Researcher: Which surface of the target does this antibody Fv cover?

Modeller: A mostly helical face of an ArnR1-like winged helix-turn-helix protein from Thermoplasmata, with a hydrophobic patch and several charged residues. All structures and binding outcomes here are predictions, with no measurements behind them.

Researcher: The target sequence is MNFIIKLLIMEEGFVLSNKFRKVVFNELITSDANARDISKKHHIPLSAVERAIKDLEGAGLIKEDKDRYTLTKEGEKLAEKLKRQMI

Our first template, numbered sequentially along each chain, is VH: QVQLQESGPGLVKPSQTLSLTCTVSAYPTSSIYFWNWIRQHPGKGLEWIGYIDYSGSTDYNPSLKSRVTISRDTSKNQFSLKLSSVTAADTAVYYCARSVGRRGFQSWGQGTTLTVSS VL: DIQMTQSPSSLSASVGDRVTITCRASQNIDEVLAWYQQKPGKVPKPLIYSADTLQSGVPSRFSGSGSGTDFTLTISSLQPEDVATYFCHQNYDLPQTFGAGTKLELK

Backbone model:
């Protein structure tokens, strides 16, 4: 198995195995957002969104830019994989 | 903050097995973490030895694969390196390191010097 | 195995100089390249991942660029604390491999 494919599979599992990481990551696929916007839109406690953001940042899948979050290059590659699975 | 610390002998005789242990200050359980061994030869660059991942799966540098075993003991927050049949060429500083996905090595231990001498 | 060729092997520069260090992979590694700084007697410190993404806490005078096989690390205005050996590292394929390093010194 190509090592890059292994890494993508592991990143996918990391995102999908936690409901808050899944919500936050999926939101950031379509737009940049801050924690408050995500909390309000999805009716999720702000603290849970903030923890999911910290997890995703620590994984190198998202990054902060001016109090908003966006996907990293790694996050974009994972997002492309997830989009192909959503036929 | 994750901290790693290597422990093991500083001197090993040729043909013996080197055994090193890395203790991790809160062994985080995440599917994206890899627990690596890396060595730095005197006056030379870095060489990746191998890793163990969250599932216990290992991959080793082909140059060392026949002599290397990496294992873990999650109850002790540890992972270990065994390198058999050592020679003088195995003299190096040995590091344990945590890597995160494609980002490479995010946290490094202090390093431990191994000398192989008769 | 993917060989990482770093150049120069050493260089001397003055405070305030723009410094460029290069790394070439023997085959395509996309952008899966990291840079590390190692000061004498210290462990390597991560600077950059994915060719151009700064690690948290790394000064903005550091930048990276490149894709495919040719990569650069740039220090826009050298500071005394930047004296170190710099390594590139590919994590695209196994075995993971490093460049031989570039030793940066003050004039």
């Amino acid at each position: 198995m190509n090592f890059i494919i292994k890494l993508l599979i592991m990143e996918e599992g990391f995102v999908l195995s936690n409901k808050f990481r899944k919500v936050v990551f999926n939101e950031l696929i379509t737009s940049d957002a801050n924690a408050r916007d995500i909390s309000k839109k999805h009716h999720i406690p702000l603290s849970a969104v903030e923890r999911a953001i910290k997890d995703l940042e620590g994984a190198g899948l998202i990054k902060e830019d001016k109090d908003r979050y966006t996907l990293t290059k790694e996050g974009e590659k994972l997002a492309e994989k997830l989009k192909r699975q959503m036929i | 903050q994750v901290q790693l610390q290597e422990s093991g002998p500083g001197l090993v005789k040729p043909s013996q097995t080197l055994s090193l242990t890395c203790t991790v200050s809160a062994y985080p359980t995440s599917s994206i973490y890899f627990w690596n061994w890396i060595r730095q030869h005197p006056g030379k660059g870095l060489e990746w030895i191998g890793y163990i991942d969250y599932s216990g799966s290992t991959d080793y540098n082909p140059s060392l694969k026949s002599r290397v075993t990496i294992s873990r003991d999650t109850s002790k927050n540890q992972f270990s390196l065994k390198l058999s049949s050592v020679t003088a060429a195995d003299t190096a500083v040995y590091y344990c390191a945590r890597s995160v996905g494609r980002r490479g090595f995010q946290s490094w231990g202090q390093g431990t010097t191994l000398t192989v001498s008769s | 195995d993917i060989q990482m060729t770093q150049s120069p092997s050493s260089l001397s520069a003055s405070v305030g100089d723009r410094v460029t260090i290069t790394c070439r992979a023997s085959q395509n590694i996309d952008e899966v390249l990291a840079w590390y700084q190692q000061k004498p007697g210290k462990v390597p410190k991560p600077l950059i991942y994915s060719a151009d993404t700064l690690q948290s806490g790394v000064p903005s005078r550091f930048s990276g660029s490149g894709s495919g096989t040719d990569f650069t690390l740039t220090i826009s205005s050298l500071q005394p604390e930047d004296v170190a050996t710099y390594f590139c590292h590919q994590n695209y394929d196994l075995p993971q491999t490093f460049g031989a390093g570039t030793k940066l010194e003050l004039k």

What happens to binding with heavy S to I at position 31, heavy I to M at 32 and light S to K at 50?

Modeller: It probably deteriorates sharply. Heavy I31 packs closer on target M10 and F14, but M32 trades F14 for L7. Light K50 forms a salt bridge with target E74, while light D52 loses its bridge to K73. No single mutation can be blamed.

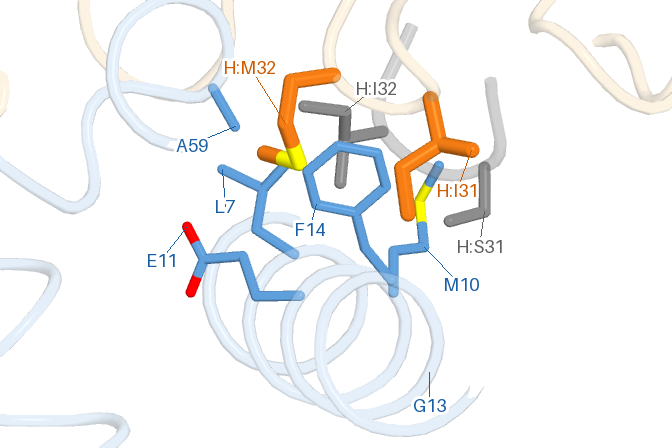
Heavy I32M and S31I near target M10 and F14, with old side chains gray, new ones orange and target residues blue. Throughout, dashed lines are the polar contacts of just the one model drawn; only those that persist from model to model count as bonds in the text.

Researcher: Tell me whether heavy R to E at position 102 and R to Q at 103 affect binding.

Modeller: They seem to: predicted binding improves, making this the template. Heavy R102 bridged to target E11 but sat near the positive K77. E102 pairs with K77, which plausibly outweighs its closeness to the negative E74. Heavy Q103 gives up a hydrogen bond to the target's G58 backbone.

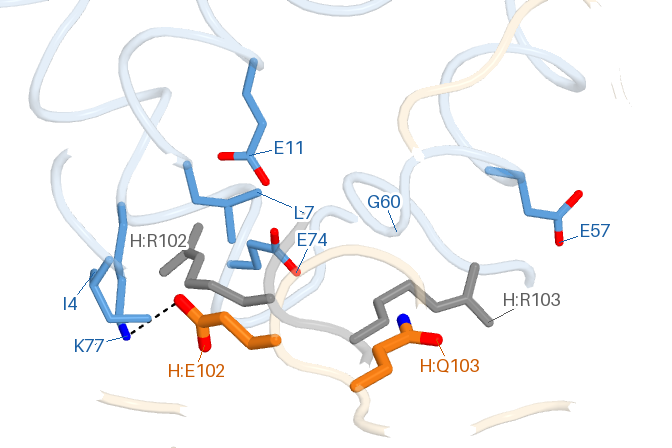
Heavy R102E and R103Q with target E11, G60, E74 and K77.

Researcher: Would light D to T at position 30 make a stronger or weaker binder?

Modeller: Neither; the prediction is comparable, so the template stays. In this template light D30 has no steady contact to lose, and threonine only grazes target K77.

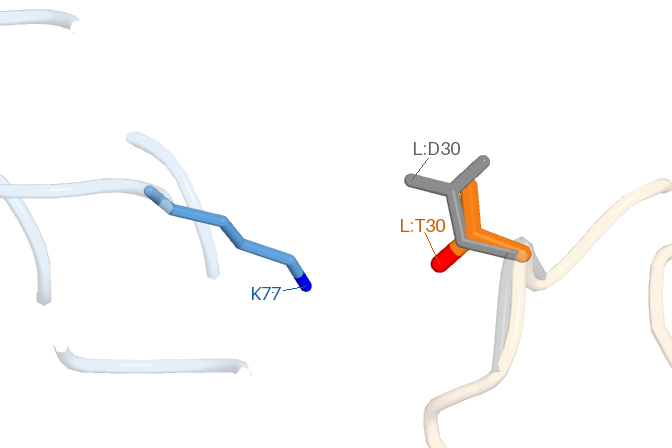
Light D30T beside target K77.

Researcher: What happens with light T to D at position 53?

Modeller: Binding probably improves. The threonine made no lasting contact, whereas aspartate bridges to target K63 and K73. An acid appears to suit this pair of lysines, and the mutant becomes the template.

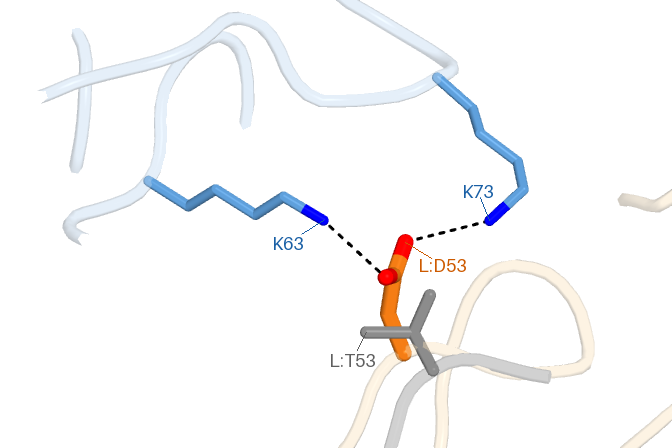
Light T53D with target K63 and K73.

Researcher: Do heavy S to T at position 30, heavy Y to G at 54 and light N to L at 91 affect binding?

Modeller: They seem to: modelled binding improves, and all three carry forward. The mutated residues don't explain it, since heavy G54 loses target M10, heavy T30 loses a faint touch on F14, and light L91 loosens from F3. Possibly the loops settle differently, as heavy Y33 gains a hydrogen bond to the target's G58 backbone and heavy D53 reaches M10.

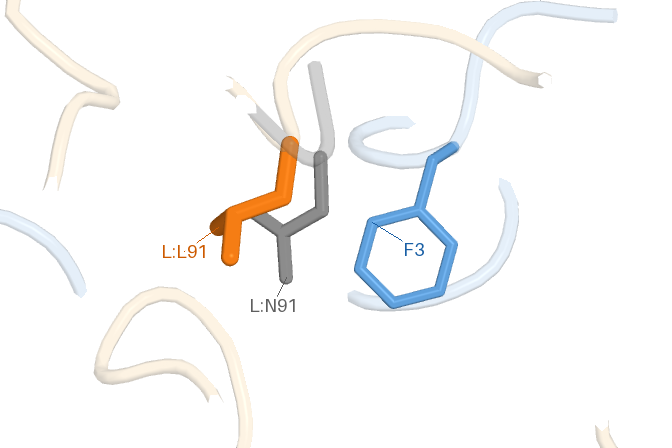
Light N91L beside target F3.

Researcher: Stronger or weaker with heavy I to V at position 32 and D to E at 53?

Modeller: Weaker, by prediction. Valine keeps the contacts with target M10, F14 and A59, but glutamate loses the aspartate's salt bridge to K6. The longer acid may fit poorly, though it isn't tested alone.

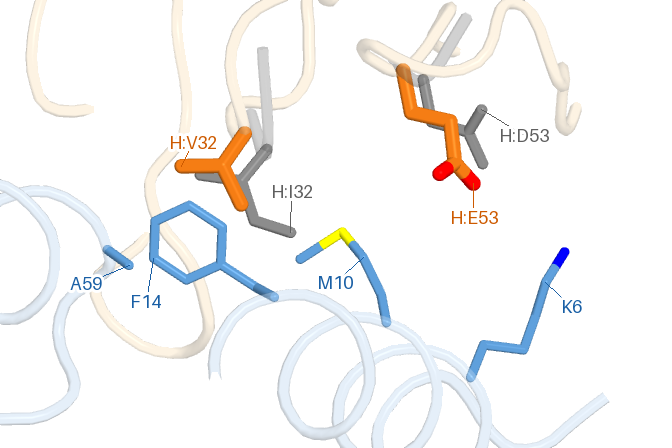
Heavy I32V and D53E with target K6, M10, F14 and A59.

Researcher: What happens with heavy F to M at position 34, heavy G to D at 101 and light L to F at 94?

Modeller: Binding probably deteriorates badly, and no reliable bound arrangement emerges. In the template, heavy F34 rests on target F3, L7 and M10, light L94 on F3, and heavy G101 lies near E11 and E74. An aspartate there might be repelled, but that is conjecture.

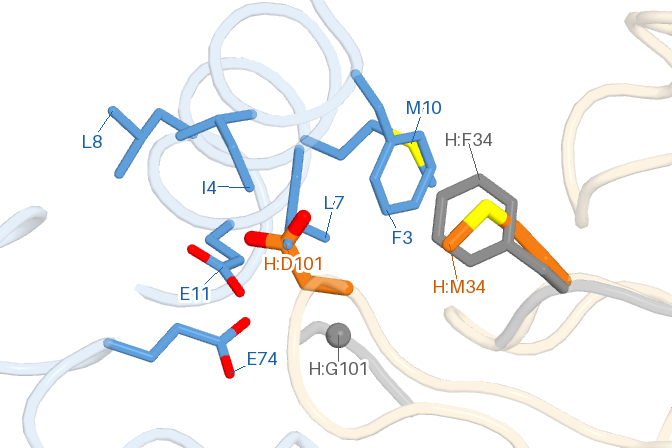
Heavy G101D and F34M, laid onto the template's pose, near target F3, L7, E11 and E74.

Researcher: Is binding affected by heavy F to P at position 34, heavy D to E at 59 and light D to F at 52?

Modeller: It seems so: predicted binding weakens greatly. Heavy E59 keeps the bridge to target K6, but P34 no longer reaches L7, and light F52 cannot pair with K73. Both losses could matter.

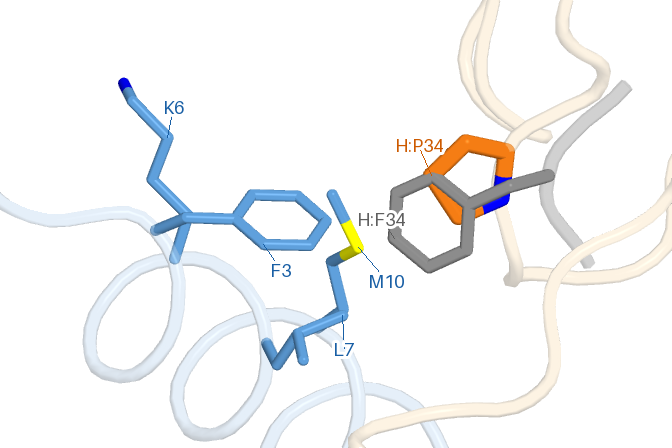
Heavy F34P with target F3, K6, L7 and M10.

Researcher: Stronger or weaker with light Y to L at position 49, S to G at 50 and L to I at 94?

Modeller: Much weaker, in the model. Light I94 still packs on target F3, but the smaller residues at 49 and 50 lose slight contacts with K63 and K73. Light D53 also loses its K63 bridge, so they may have helped position it.

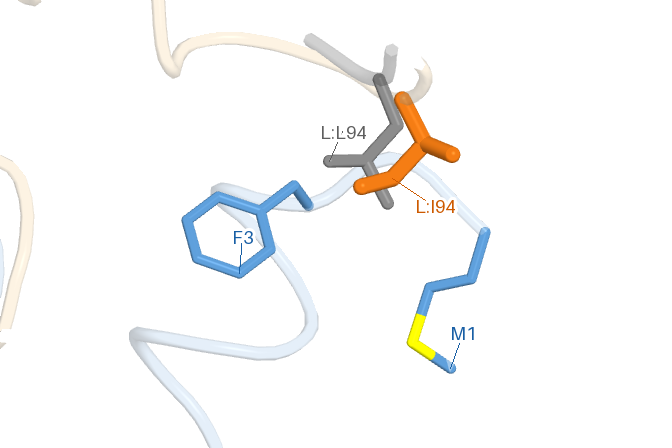
Light L94I near target M1 and F3.

Researcher: What happens with heavy G to W at position 101, light Y to N at 92 and light L to M at 94?

Modeller: Binding probably falls steeply. Tryptophan adds packing on target L7, E11, F14, A59 and L61, and light M94 keeps F3. However, light N92 loses the tyrosine's packing on I4 and its backbone hydrogen bond with F3, and heavy D59 releases K6. The added bulk may displace other contacts.

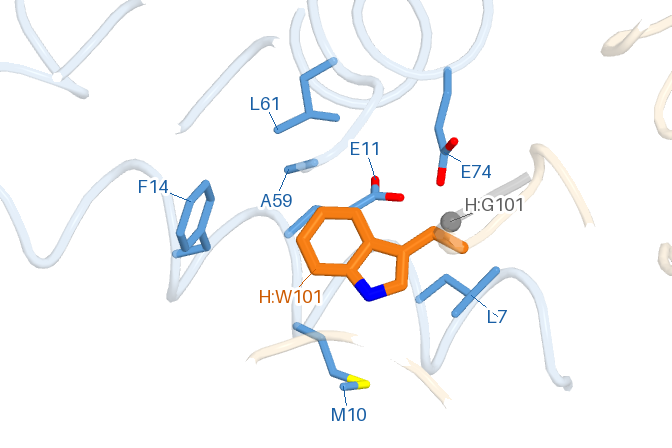
Heavy G101W among target L7, E11, F14, A59 and L61.

Researcher: Tell me whether heavy Y to P at position 51 and V to T at 100 affect binding.

Modeller: They seem to: computed binding weakens. Heavy T100 keeps packing on target A59 and adds a hydrogen bond to its backbone. Proline, though, loses the tyrosine's packing on F3 and K6 and its hydrogen bond to K6, which is the likelier cost.

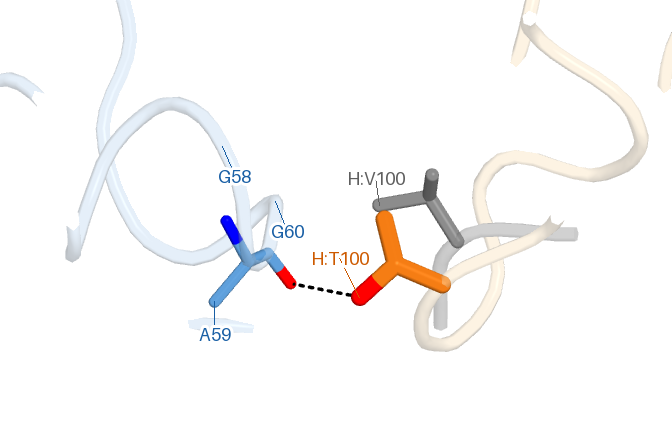
Heavy V100T beside target G58, A59 and G60.

Researcher: Stronger or weaker with heavy E to K at position 102 and light E to T at 31?

Modeller: Far weaker, as predicted for this pair. Both glutamates formed salt bridges with target K77, and neither replacement can. That lysine apparently needs acidic partners.

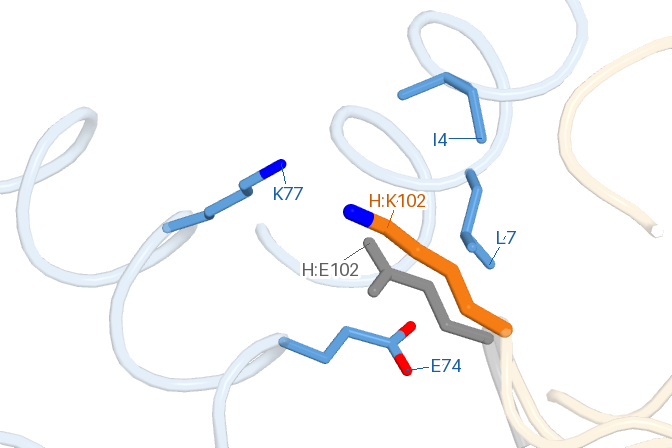
Heavy E102K with target I4, L7, E74 and K77.

Researcher: What happens with heavy Y to H at position 33?

Modeller: Binding probably stays level, and the template keeps tyrosine. Histidine preserves the hydrogen bond to the target's G58 backbone while packing less, suggesting that the extra packing matters little.

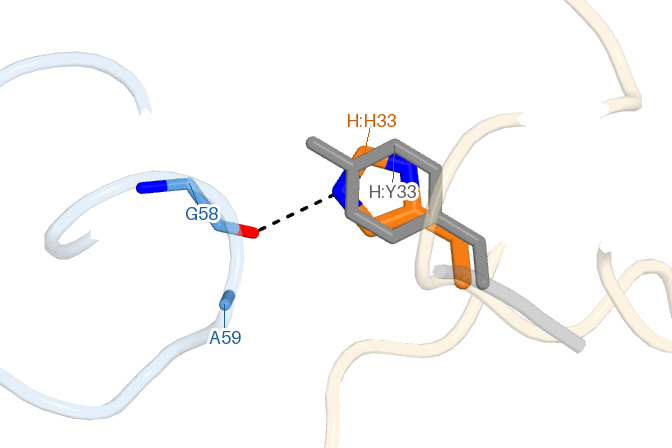
Heavy Y33H beside target G58 and A59.

Researcher: Do heavy E to N at position 102, light Y to V at 49 and light L to V at 94 affect binding?

Modeller: They seem to: predicted binding drops a long way. Neutral heavy N102 loses the target's K77 and I4, light V49 no longer brushes K63, and the shorter light V94 hardly reaches F3. The charge pairing and hydrophobic packing suffer together.

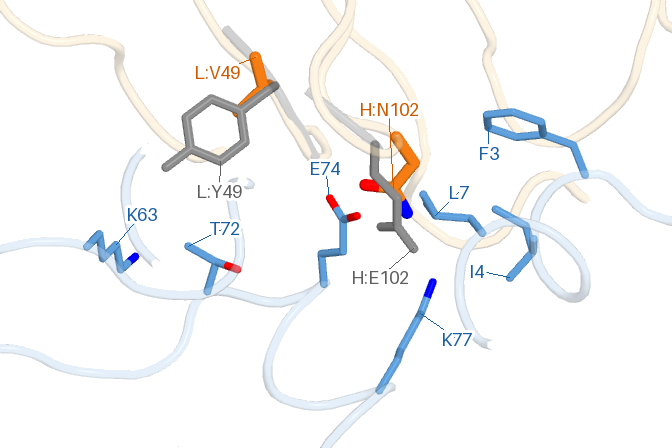
Heavy E102N and light Y49V with target I4, K63, E74 and K77.

Researcher: Stronger or weaker with heavy G to I at position 101?

Modeller: Much weaker, the model predicts. Isoleucine packs on target L7, E11 and E74, which glycine only skimmed. As a lone mutation, it suggests that this spot has little room for a side chain, or that the loop needs glycine's flexibility.

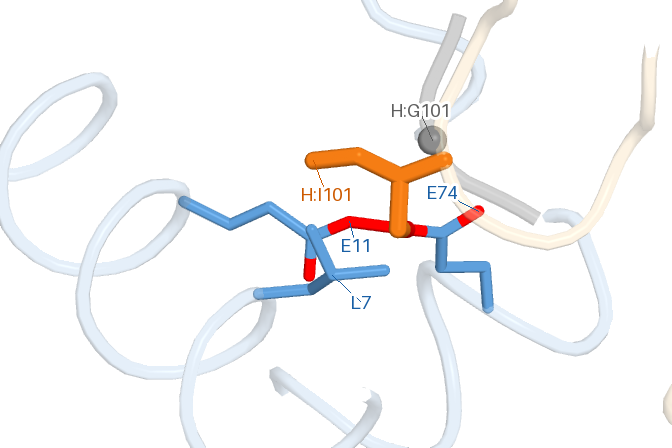
Heavy G101I with target L7, E11 and E74.

Researcher: What happens with heavy E to R at position 102?

Modeller: Binding probably deteriorates. Restoring arginine keeps the contacts with target I4 and E74, but both this residue and light E31 lose their bridges to K77. This isolates a preference for glutamate, most likely for its charge.

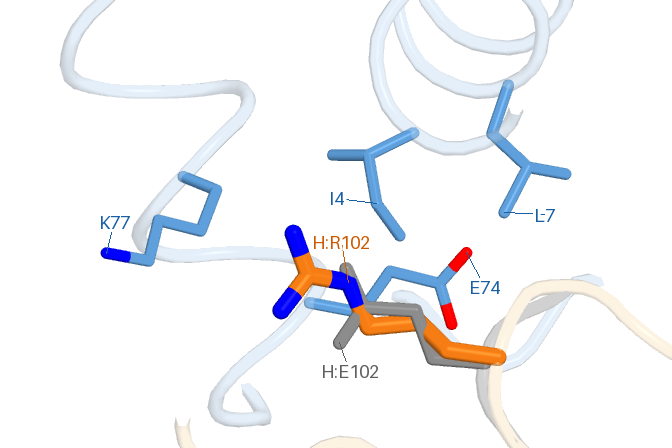
Heavy E102R with target I4, E74 and K77.

Researcher: Tell me whether heavy G to T at position 101, light D to Y at 53 and light L to I at 94 affect binding.

Modeller: They seem to: expected binding weakens markedly. Light Y53 packs on target K73 but forfeits both salt bridges, while I94 keeps F3. Heavy T101 presses on target G60 and E74, and heavy E102 loses its backbone hydrogen bond to E74, again consistent with crowding.

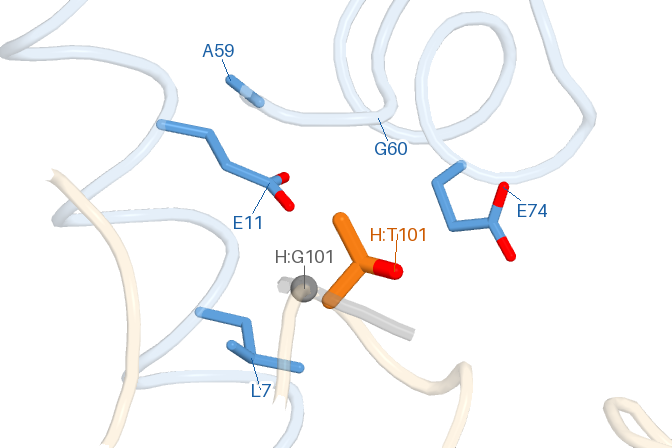
Heavy G101T near target G60 and E74.

Researcher: Which design comes out best overall?

Modeller: The template carrying heavy T30, G54, E102 and Q103 with light D53 and L91. It has a confidently modelled interface and is predicted to bind far better than the start. Its sequence is VH: QVQLQESGPGLVKPSQTLSLTCTVSAYPTTSIYFWNWIRQHPGKGLEWIGYIDGSGSTDYNPSLKSRVTISRDTSKNQFSLKLSSVTAADTAVYYCARSVGEQGFQSWGQGTTLTVSS VL: DIQMTQSPSSLSASVGDRVTITCRASQNIDEVLAWYQQKPGKVPKPLIYSADDLQSGVPSRFSGSGSGTDFTLTISSLQPEDVATYFCHQLYDLPQTFGAGTKLELK

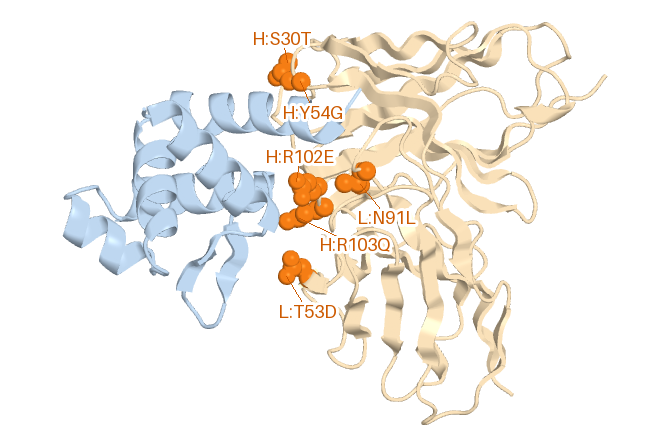
The final complex, target pale blue and binder pale orange, with side chains that differ from the start as orange spheres.

Researcher: So what does this target want from a binder?

Modeller: The predictions favor acids facing its lysines: heavy E102 and light E31 at K77, light D52 and D53 at K73, the latter also reaching K63, and heavy D53 and D59 at K6. Single mutations support heavy E102 and light D53 most directly.

They also favor hydrophobic or aromatic side chains over target F3, I4, L7, M10 and F14, supplied by heavy I32, F34 and Y51 and light Y92 and L94, though that evidence comes from combined mutations. Heavy 33 can offer its hydrogen bond from tyrosine or histidine. The predictions argue against a positive charge at heavy 102, stripping the acids from the lysines, and replacing the glycine at heavy 101, even when a larger residue adds contacts.